An antibody Fv against the DNA polymerase III gamma/tau C-terminal domain protein

The surface this antibody covers is part helix and part loop. Its helices offer a mixture of hydrophobic, polar and charged side chains, and a neighbouring loop sets proline and alanine between aspartates. It belongs to our target, a bacterial DNA polymerase III subunit gamma/tau C-terminal domain-containing protein.

Target sequence: MPADIPALPAQDPDTLTAPQSFRDIAEMFREKQEMLLYSQLYNFMVPVSFAAGKIDIWLDPAGDSSAPGTIKKHLSDWTKTNWIISLVPENRKTAEMKTLADEDREAQQQKLANAANHPIVKDVLARFPGARLSTIRDIAKQN

Starting antibody Fv: VH: EVKLVESGGDLVKPGGSLKLSCAASGFTFSSYLMSWVRQTPDKRLEWVATISKDGSFTYYPDSVKGRFTISRDNAKNTLYLQIDSLKSEDTAIYFCARLIQPSLEDYWGQGTSVTVSS VL: DIVMTQSPATLSVTPGDRVSLSCRASQLVFNDLHWYQQKSHESPRLLIKFISFRESGIPSRFSGSGSGSDFTLSINSVEPEDVGVYYCQNFPRATSTFGGGTKLEIK

Backbone model:
Amino acid sequence: MPADIPALPAQDPDTLTAPQSFRDIAEMFREKQEMLLYSQLYNFMVPVSFAAGKIDIWLDPAGDSSAPGTIKKHLSDWTKTNWIISLVPENRKTAEMKTLADEDREAQQQKLANAANHPIVKDVLARFPGARLSTIRDIAKQN
Amino acid sequence: EVKLVESGGDLVKPGGSLKLSCAASGFTFSSYLMSWVRQTPDKRLEWVATISKDGSFTYYPDSVKGRFTISRDNAKNTLYLQIDSLKSEDTAIYFCARLIQPSLEDYWGQGTSVTVSS
Amino acid sequence: DIVMTQSPATLSVTPGDRVSLSCRASQLVFNDLHWYQQKSHESPRLLIKFISFRESGIPSRFSGSGSGSDFTLSINSVEPEDVGVYYCQNFPRATSTFGGGTKLEIK
């Protein structure tokens, strides 16, 4: 029996959604509770190109070299489509190509930077030395 | 049964060197990344090295970079940690750990003790 | 570099108590937050992976929650065997940082 996991949002079990991005693929694995494979997709794989049924990825050397094959098998089974996942050498990766984890980290850093420039946040930081931006993030979410 | 057994810990003087070993059994050693984590006398845990499955990539925190060298011999199912230019702050119990699909330590050895004292 | 701060440093409890152990990160942590237990004279043991997923064989009284920079390990009803030190860890890619630990002890 799998570990006790919080309930996932309801999903339509009669609908197979074709993934339209590398992020969609990663989210399929998270929704299926394949968390180790999700971590591989999220932290260790850089999508170099994406097309229907075919992905070229650069796999971080710390990543699991067996994961692409297992991911291909699951993805093909779930979508009823034969997927091809190809590993490419690092010289195919440009500086703009990032893991999903790096994308999310950069996006959240930008969100915090924008919130720090908000007049209310600047007033709080000026009046309360030592206030942390994580605390202010909770205030920003209320807006 | 997964088993990791560390050895090579000793009492050494500052500036000295030491090589730790970790014998692995009960799993396909070459299929896993491995790490070393140390526990200082105040019970803090500090990651000190990670090595890829084939040994081609290594990772270290700045606190030990240049002094610590992780290596592996997949034919012998053995992980190593070479520690050079030993400092008193290197006094710790050193654990070898297996990384499961390489974002967390799912098995830890029992540790080997390193004491750096003049 | 990310800093993981755990509080309290020591928590003294009575068996049956419900407890919460805090882990706070200096940067945002998305999914790669794990919890370990270390009993006296033992090696650390994985308890909770990816914030909220219990490792196989871990009792259901242990649960994890949180997001962003604030994470919690909860023990619904503490048992005497739960005495030990609990560590949080951020481990996104090949490099990791542990929190300072919370010692759980029985009054």
């Amino acid at each position: 029996m799998p570990a006790d996991i919080p309930a996932l949002p309801a999903q339509d079990p009669d609908t197979l959604t074709a993934p339209q991005s590398f992020r969609d693929i990663a989210e399929m694995f998270r929704e299926k509770q394949e968390m180790l494979l999700y971590s591989q997709l999220y932290n260790f794989m850089v999508p170099v190109s994406f097309a229907a049924g075919k992905i070229d990825i650069w796999l971080d050397p710390a990543g699991d070299s067996s994961a692409p094959g297992t991911i291909k098998k699951h993805l093909s089974d779930w979508t009823k489509t034969n997927w091809i996942i190809s590993l490419v050498p690092e010289n195919r990766k440009t500086a703009e190509m990032k893991t999903l984890a790096d994308e999310d980290r950069e996006a959240q850093q930008q969100k915090l930077a924008n919130a720090a420039n908000h007049p209310i946040v600047k007033d709080v930081l000026a009046r309360f030395p030592g206030a942390r931006l994580s605390t202010i993030r909770d205030i920003a979410k209320q807006n | 049964e997964v088993k990791l057994v560390e050895s090579g810990g000793d009492l050494v003087k500052p500036g000295g060197s030491l090589k730790l070993s970790c014998a692995a059994s009960g799993f396909t050693f070459s299929s896993y990344l491995m790490s070393w984590v140390r526990q200082t006398p105040d019970k803090r845990l500090e990651w000190v090295a990670t090595i890829s499955k084939d040994g081609s990539f290594t990772y270290y925190p700045d606190s030990v970079k240049g002094r610590f060298t992780i290596s592996r011999d997949n034919a012998k199912n053995t992980l190593y940690l070479q520690i050079d230019s030993l400092k008193s702050e290197d006094t710790a119990i050193y654990f070898c750990a297996r990384l499961i699909q390489p974002s967390l330590e799912d098995y830890w050895g029992q540790g080997t003790s390193v004491t750096v004292s003049s | 570099d990310i800093v993981m701060t755990q509080s309290p440093a020591t928590l003294s409890v009575t068996p049956g108590d419900r407890v919460s152990l805090s882990c706070r990160a200096s940067q945002l942590v998305f999914n790669d937050l794990h919890w370990y237990q270390q009993k006296s004279h033992e090696s650390p043991r994985l308890l909770i992976k990816f914030i909220s997923f219990r490792e196989s064989g871990i009792p259901s009284r242990f649960s994890g929650s949180g997001s962003g920079s604030d994470f919690t390990l909860s023990i619904n009803s503490v048992e005497p065997e739960d005495v030990g030190v609990y560590y949080c860890q951020n481990f996104p890619r090949a490099t990791s940082t542990f929190g300072g630990g919370t010692k759980l002890e029985i009054k």

All structures and binding outcomes here are computed, not measured. Residues are numbered sequentially along each chain, without an antibody numbering scheme. Each trial makes a replacement in the reference, meaning the best design so far, which at first is the starting Fv.

1. Q: What happens when light-chain F50Y adds a hydroxyl to an aromatic ring in CDR-L2? A: The variant ranks worse than the reference. Light-chain Phe50 rests against Met35, Leu36 and Ser39 on a target helix. The tyrosine variant yields no reliable model of the complex, so we can only infer that a polar tip is awkward on this largely hydrophobic patch. Phenylalanine stays.

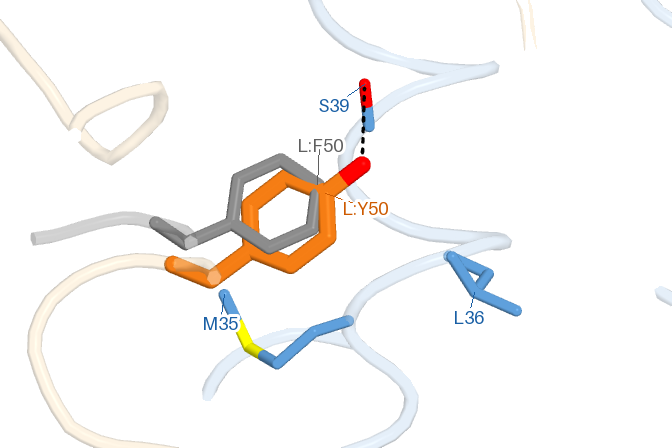
Light-chain F50Y, with the old side chain in gray, the new one in orange, and target Met35, Leu36 and Ser39 in blue. The close-ups each come from a single predicted structure, whose polar contacts are dashed; the description keeps to bonds found in a majority of the models.

2. Q: How does light-chain R93Y, in CDR-L3, fare? A: Computed binding goes down sharply. Light-chain Arg93 lies against target Asn43 and Phe44 and forms salt bridges with target Asp60 and Asp102. With tyrosine there, the antibody cannot be placed with confidence. A neutral ring cannot balance those acidic groups, which probably explains the loss, and the reference keeps arginine.

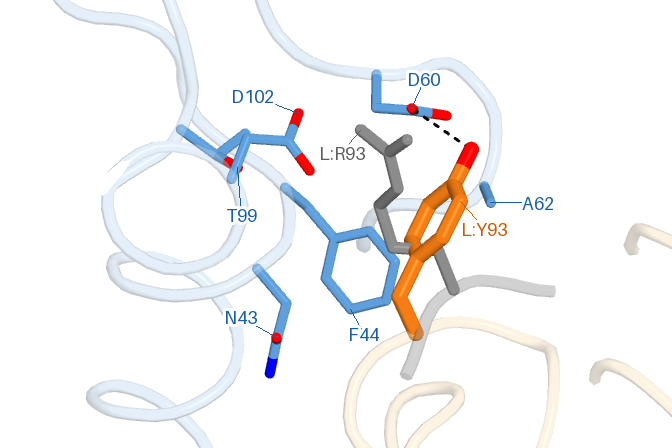
Light-chain R93Y among target Asn43, Phe44, Asp60 and Asp102.

3. Q: Does moving a side chain's branch point matter, as in heavy-chain L33I in CDR-H1? A: The ranking is about the same. Leucine packs against target Ala62, whereas isoleucine only grazes it. Elsewhere, a close approach of like charges, light-chain Arg24 and target Arg132, disappears. Snug packing from this position seems to matter little, and the replacement is not carried forward.

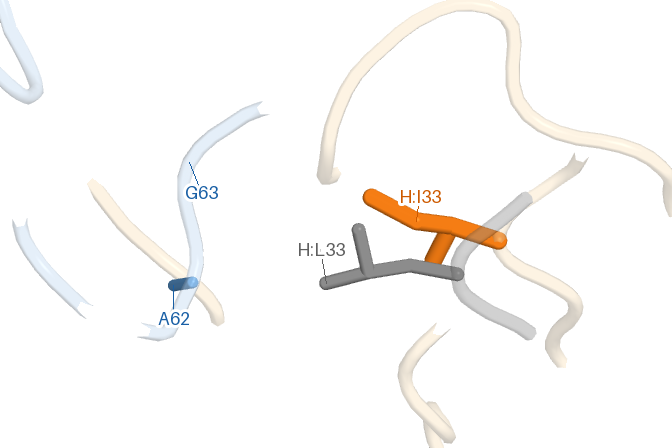
Heavy-chain L33I beside target Ala62 and Gly63.

4. Q: What if light-chain F30G removes a whole side chain from CDR-L1? A: Computed binding holds roughly steady. Phenylalanine lies against target Tyr42, Asp104 and Arg105, while glycine makes no lasting contact. Light-chain Asn31 loses its hydrogen bond to target Tyr38 but gains packing against target Met35, and light-chain Arg24 again parts from target Arg132. These shifts may offset one another, or the ring may contribute less than its contacts suggest. The reference is unchanged.

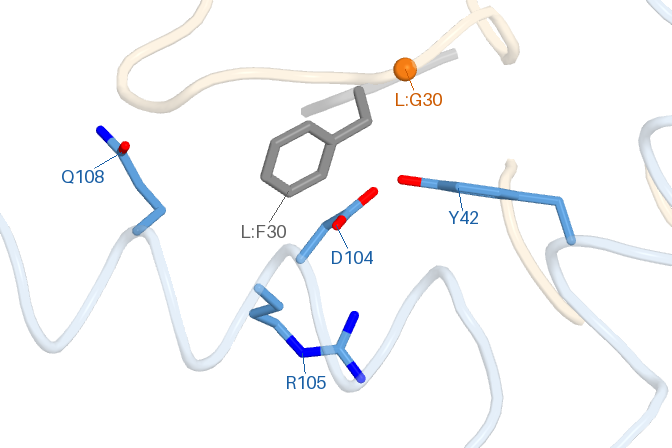
Light-chain F30G with target Tyr42, Asp104, Arg105 and Gln108.

5. Q: What follows when heavy-chain K53Q takes a charge out of CDR-H2? A: The variant ranks about level with the reference. Lysine's salt bridge to target Asp64 gives way to faint contacts with target Pro61, Gly63, Asp64 and Ser65. Light-chain Arg24 also leaves target Arg132. Perhaps this bridge earns little more than it costs to pull the charges away from water. Lysine is retained.

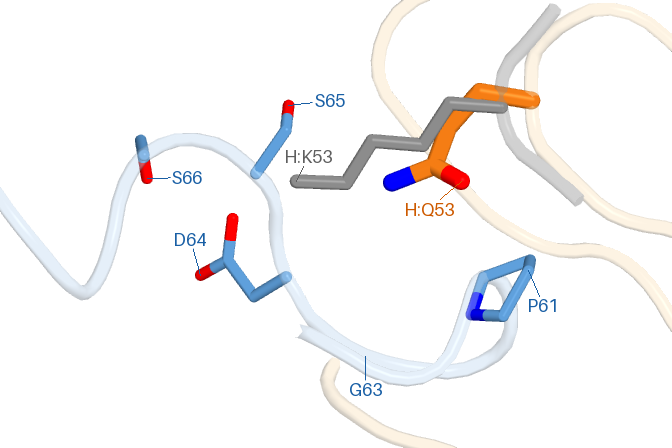
Heavy-chain K53Q near target Pro61, Gly63, Asp64 and Ser65.

6. Q: Where does heavy-chain P102M, in CDR-H3, leave the design? A: It ranks worse. Heavy-chain Pro102 sits against target Phe44, and the methionine variant has no dependable bound arrangement to inspect. Proline both restrains a backbone and fits well against aromatic rings, so a longer, flexible residue may give up loop shape as well as fit. Proline remains.

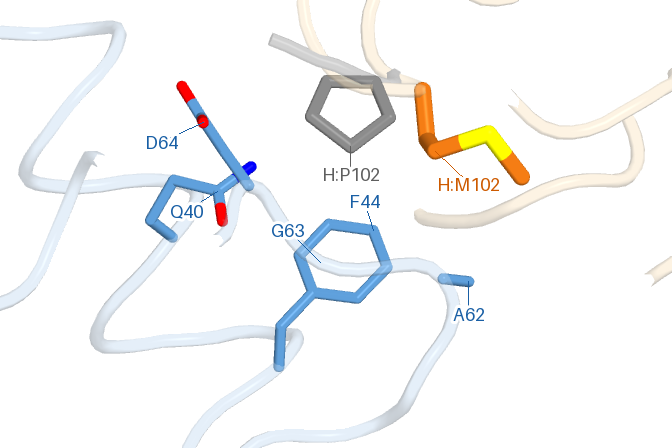
Heavy-chain P102M with target Gln40, Phe44, Ala62, Gly63 and Asp64.

7. Q: Suppose light-chain F50T puts a small polar residue in CDR-L2: what then? A: Computed binding goes down a long way, and the replacement is dropped. The model is too uncertain to show new contacts. Threonine is presumably too short and too polar to cover target Met35, Leu36 and Ser39 as phenylalanine does. Tyrosine, which keeps the ring, costs less.

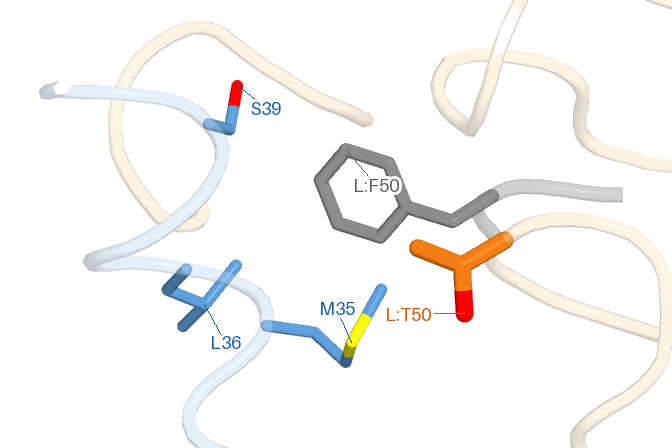
Light-chain F50T facing target Met35, Leu36 and Ser39.

8. Q: What does a wholly nonpolar ring do in CDR-L3, with light-chain R93F? A: This variant ranks far worse, so arginine stays. No trustworthy complex emerges, but phenylalanine cannot form arginine's salt bridges to target Asp60 and Asp102. Since the ring fares badly with or without a hydroxyl, the missing positive charge is a likely common cause, though shape may contribute.

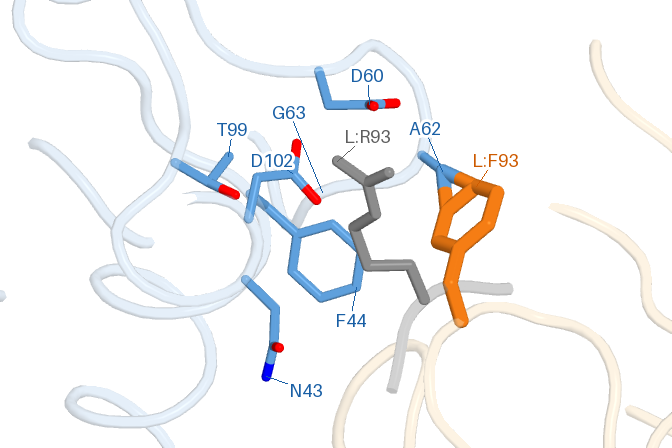
Light-chain R93F amid target Asn43, Phe44, Asp60 and Asp102.

9. Q: How does the design respond to light-chain N31I, an amide exchanged for a hydrocarbon in CDR-L1? A: Computed binding goes up. Asparagine packs against target Tyr38 and hydrogen-bonds to it. Isoleucine gives up that bond but spreads across target Tyr38, Ser39 and Tyr42, and a branched hydrophobic group plausibly suits those tyrosine rings. Light-chain Arg24 also separates from target Arg132, but that happens in trials with no gain too, so packing is the likelier cause. This variant becomes the reference.

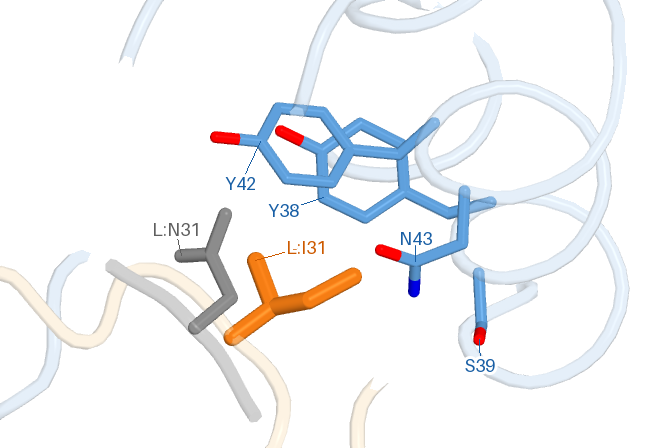
Light-chain N31I alongside target Tyr38, Ser39, Tyr42 and Asn43.

10. Q: What comes of light-chain F91G, which removes a ring from CDR-L3? A: The design ranks far better. Neither residue has a lasting contact with the target. Elsewhere, heavy-chain Pro102 gains packing against target Ala62, while heavy-chain Tyr59 leaves that alanine, heavy-chain Gln101 leaves target Leu36, and light-chain Asp32 loses a hydrogen bond to target Ser39. These contacts do not explain so large a gain. Possibly less bulk or a freer backbone lets the neighbouring loops settle. The reference now carries light-chain N31I/F91G.

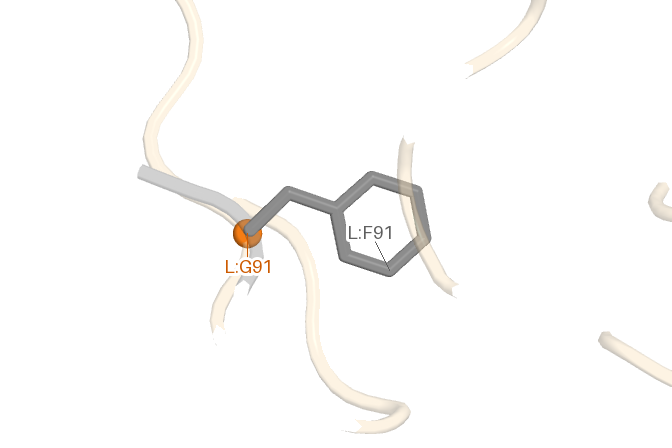
Light-chain F91G, with no target residue near enough to be drawn.

11. Q: In this new background, what is the effect of heavy-chain P102L in CDR-H3? A: Computed binding goes down steeply. Proline now touches both Phe44 and Ala62 of the target, while the leucine variant cannot be modelled in place with any certainty. Leucine and methionine are both hydrophobic, so that property alone appears insufficient. Proline's compact, rigid ring is probably what counts, and it is kept.

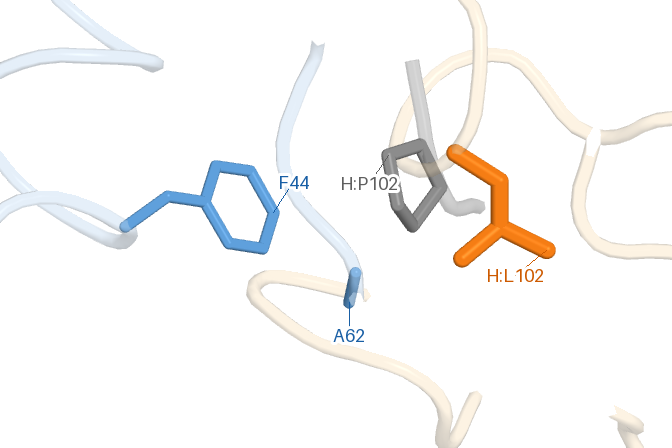
Heavy-chain P102L next to target Phe44 and Ala62.

12. Q: And light-chain D32G, which takes an acidic side chain from CDR-L1? A: It ranks far worse than the reference. Aspartate hydrogen-bonds to target Asn43, whereas glycine holds no steady contact. A hydrogen bond from light-chain Arg93 to target Thr99 is lost as well. The carboxylate, a good acceptor for the asparagine's amide, may help align the light chain on the target, and glycine may also loosen the loop. Aspartate stays.

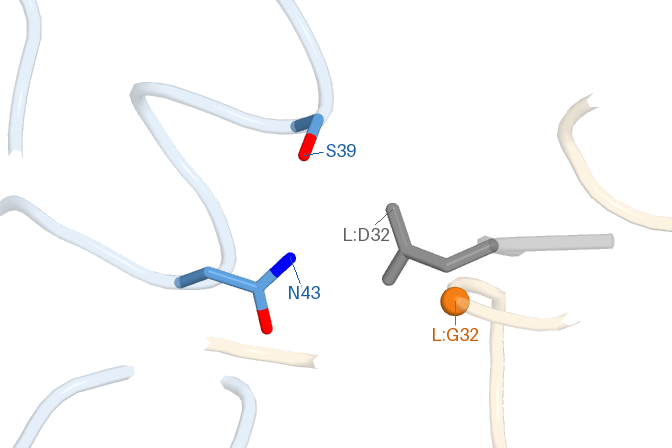
Light-chain D32G opposite target Ser39 and Asn43.

13. Q: How does an aliphatic side chain compare with an aromatic one in CDR-L2, with light-chain F50L? A: Computed binding goes down by a wide margin. Leucine still meets target Met35 and Ser39 but loses Leu36, and the hydrogen bond between light-chain Arg93 and target Thr99 disappears. Taken with tyrosine and threonine, this suggests that the patch prefers a broad, flat and entirely nonpolar side chain. The reference keeps phenylalanine.

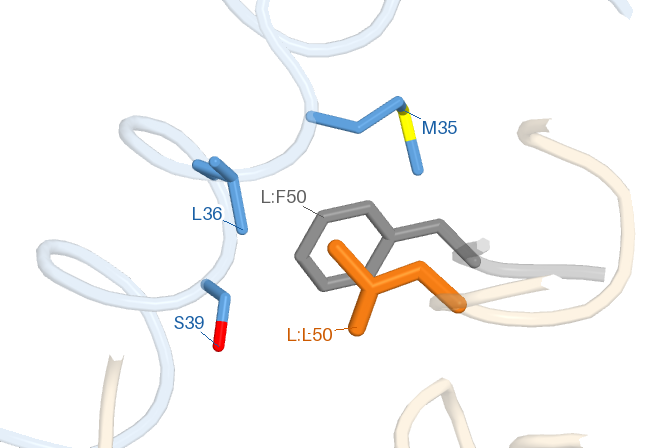
Light-chain F50L beside target Met35, Leu36 and Ser39.

14. Q: What results from heavy-chain S52V, serine exchanged for valine in CDR-H2? A: The variant ranks better. Serine has no stable contact with the target, while valine brushes target Pro61 and Ala62, and heavy-chain Tyr59 regains its packing against that alanine. A small hydrophobic group may suit this nonpolar stretch of loop, or it may act by positioning the tyrosine. The replacement joins the reference.

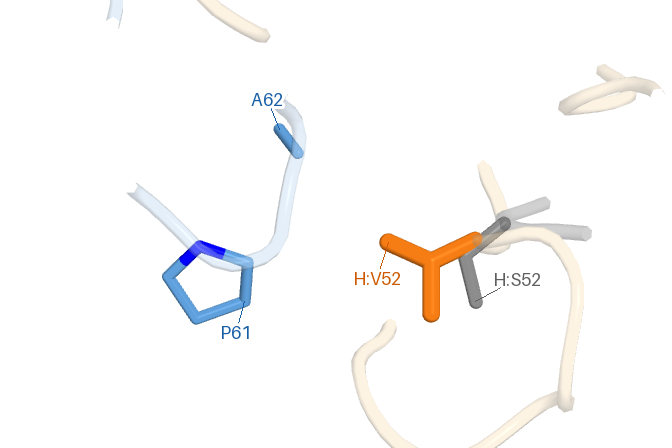
Heavy-chain S52V near target Pro61 and Ala62.

The best design overall combines heavy-chain S52V with light-chain N31I/F91G. It ranks far better than the starting Fv, and its interface is predicted with confidence.

Its sequence: VH: EVKLVESGGDLVKPGGSLKLSCAASGFTFSSYLMSWVRQTPDKRLEWVATIVKDGSFTYYPDSVKGRFTISRDNAKNTLYLQIDSLKSEDTAIYFCARLIQPSLEDYWGQGTSVTVSS VL: DIVMTQSPATLSVTPGDRVSLSCRASQLVFIDLHWYQQKSHESPRLLIKFISFRESGIPSRFSGSGSGSDFTLSINSVEPEDVGVYYCQNGPRATSTFGGGTKLEIK

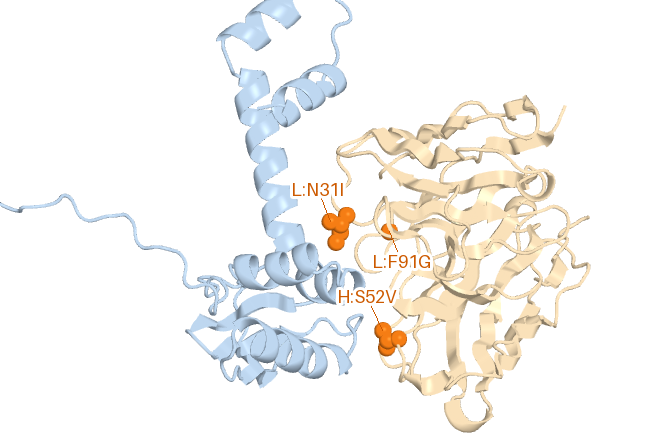
The whole final complex, with the target in pale blue, the antibody in pale orange, and the side chains that differ from the start as orange spheres.

So what does this target want from a binder? Along the target helix from Met35 to Phe44, the predictions favor closely fitted nonpolar residues: phenylalanine at light-chain 50 over target Met35 and Leu36, isoleucine at light-chain 31 against target Tyr38 and Tyr42, and proline at heavy-chain 102 against target Phe44. Among polar contacts, they favor light-chain Arg93 paired with target Asp60 and Asp102, and light-chain Asp32 bonded to target Asn43. They also favor glycine over phenylalanine at light-chain 91 and valine over serine at heavy-chain 52, although these positions touch the target little or not at all.

Heavy-chain 33 and 53 and light-chain 30 tolerate the replacements tried, so a visible contact need not be an essential one. For the best predicted binding, avoid neutral rings at light-chain 93, glycine at light-chain 32, longer hydrophobic residues at heavy-chain 102, and either removing the ring or adding a hydroxyl at light-chain 50.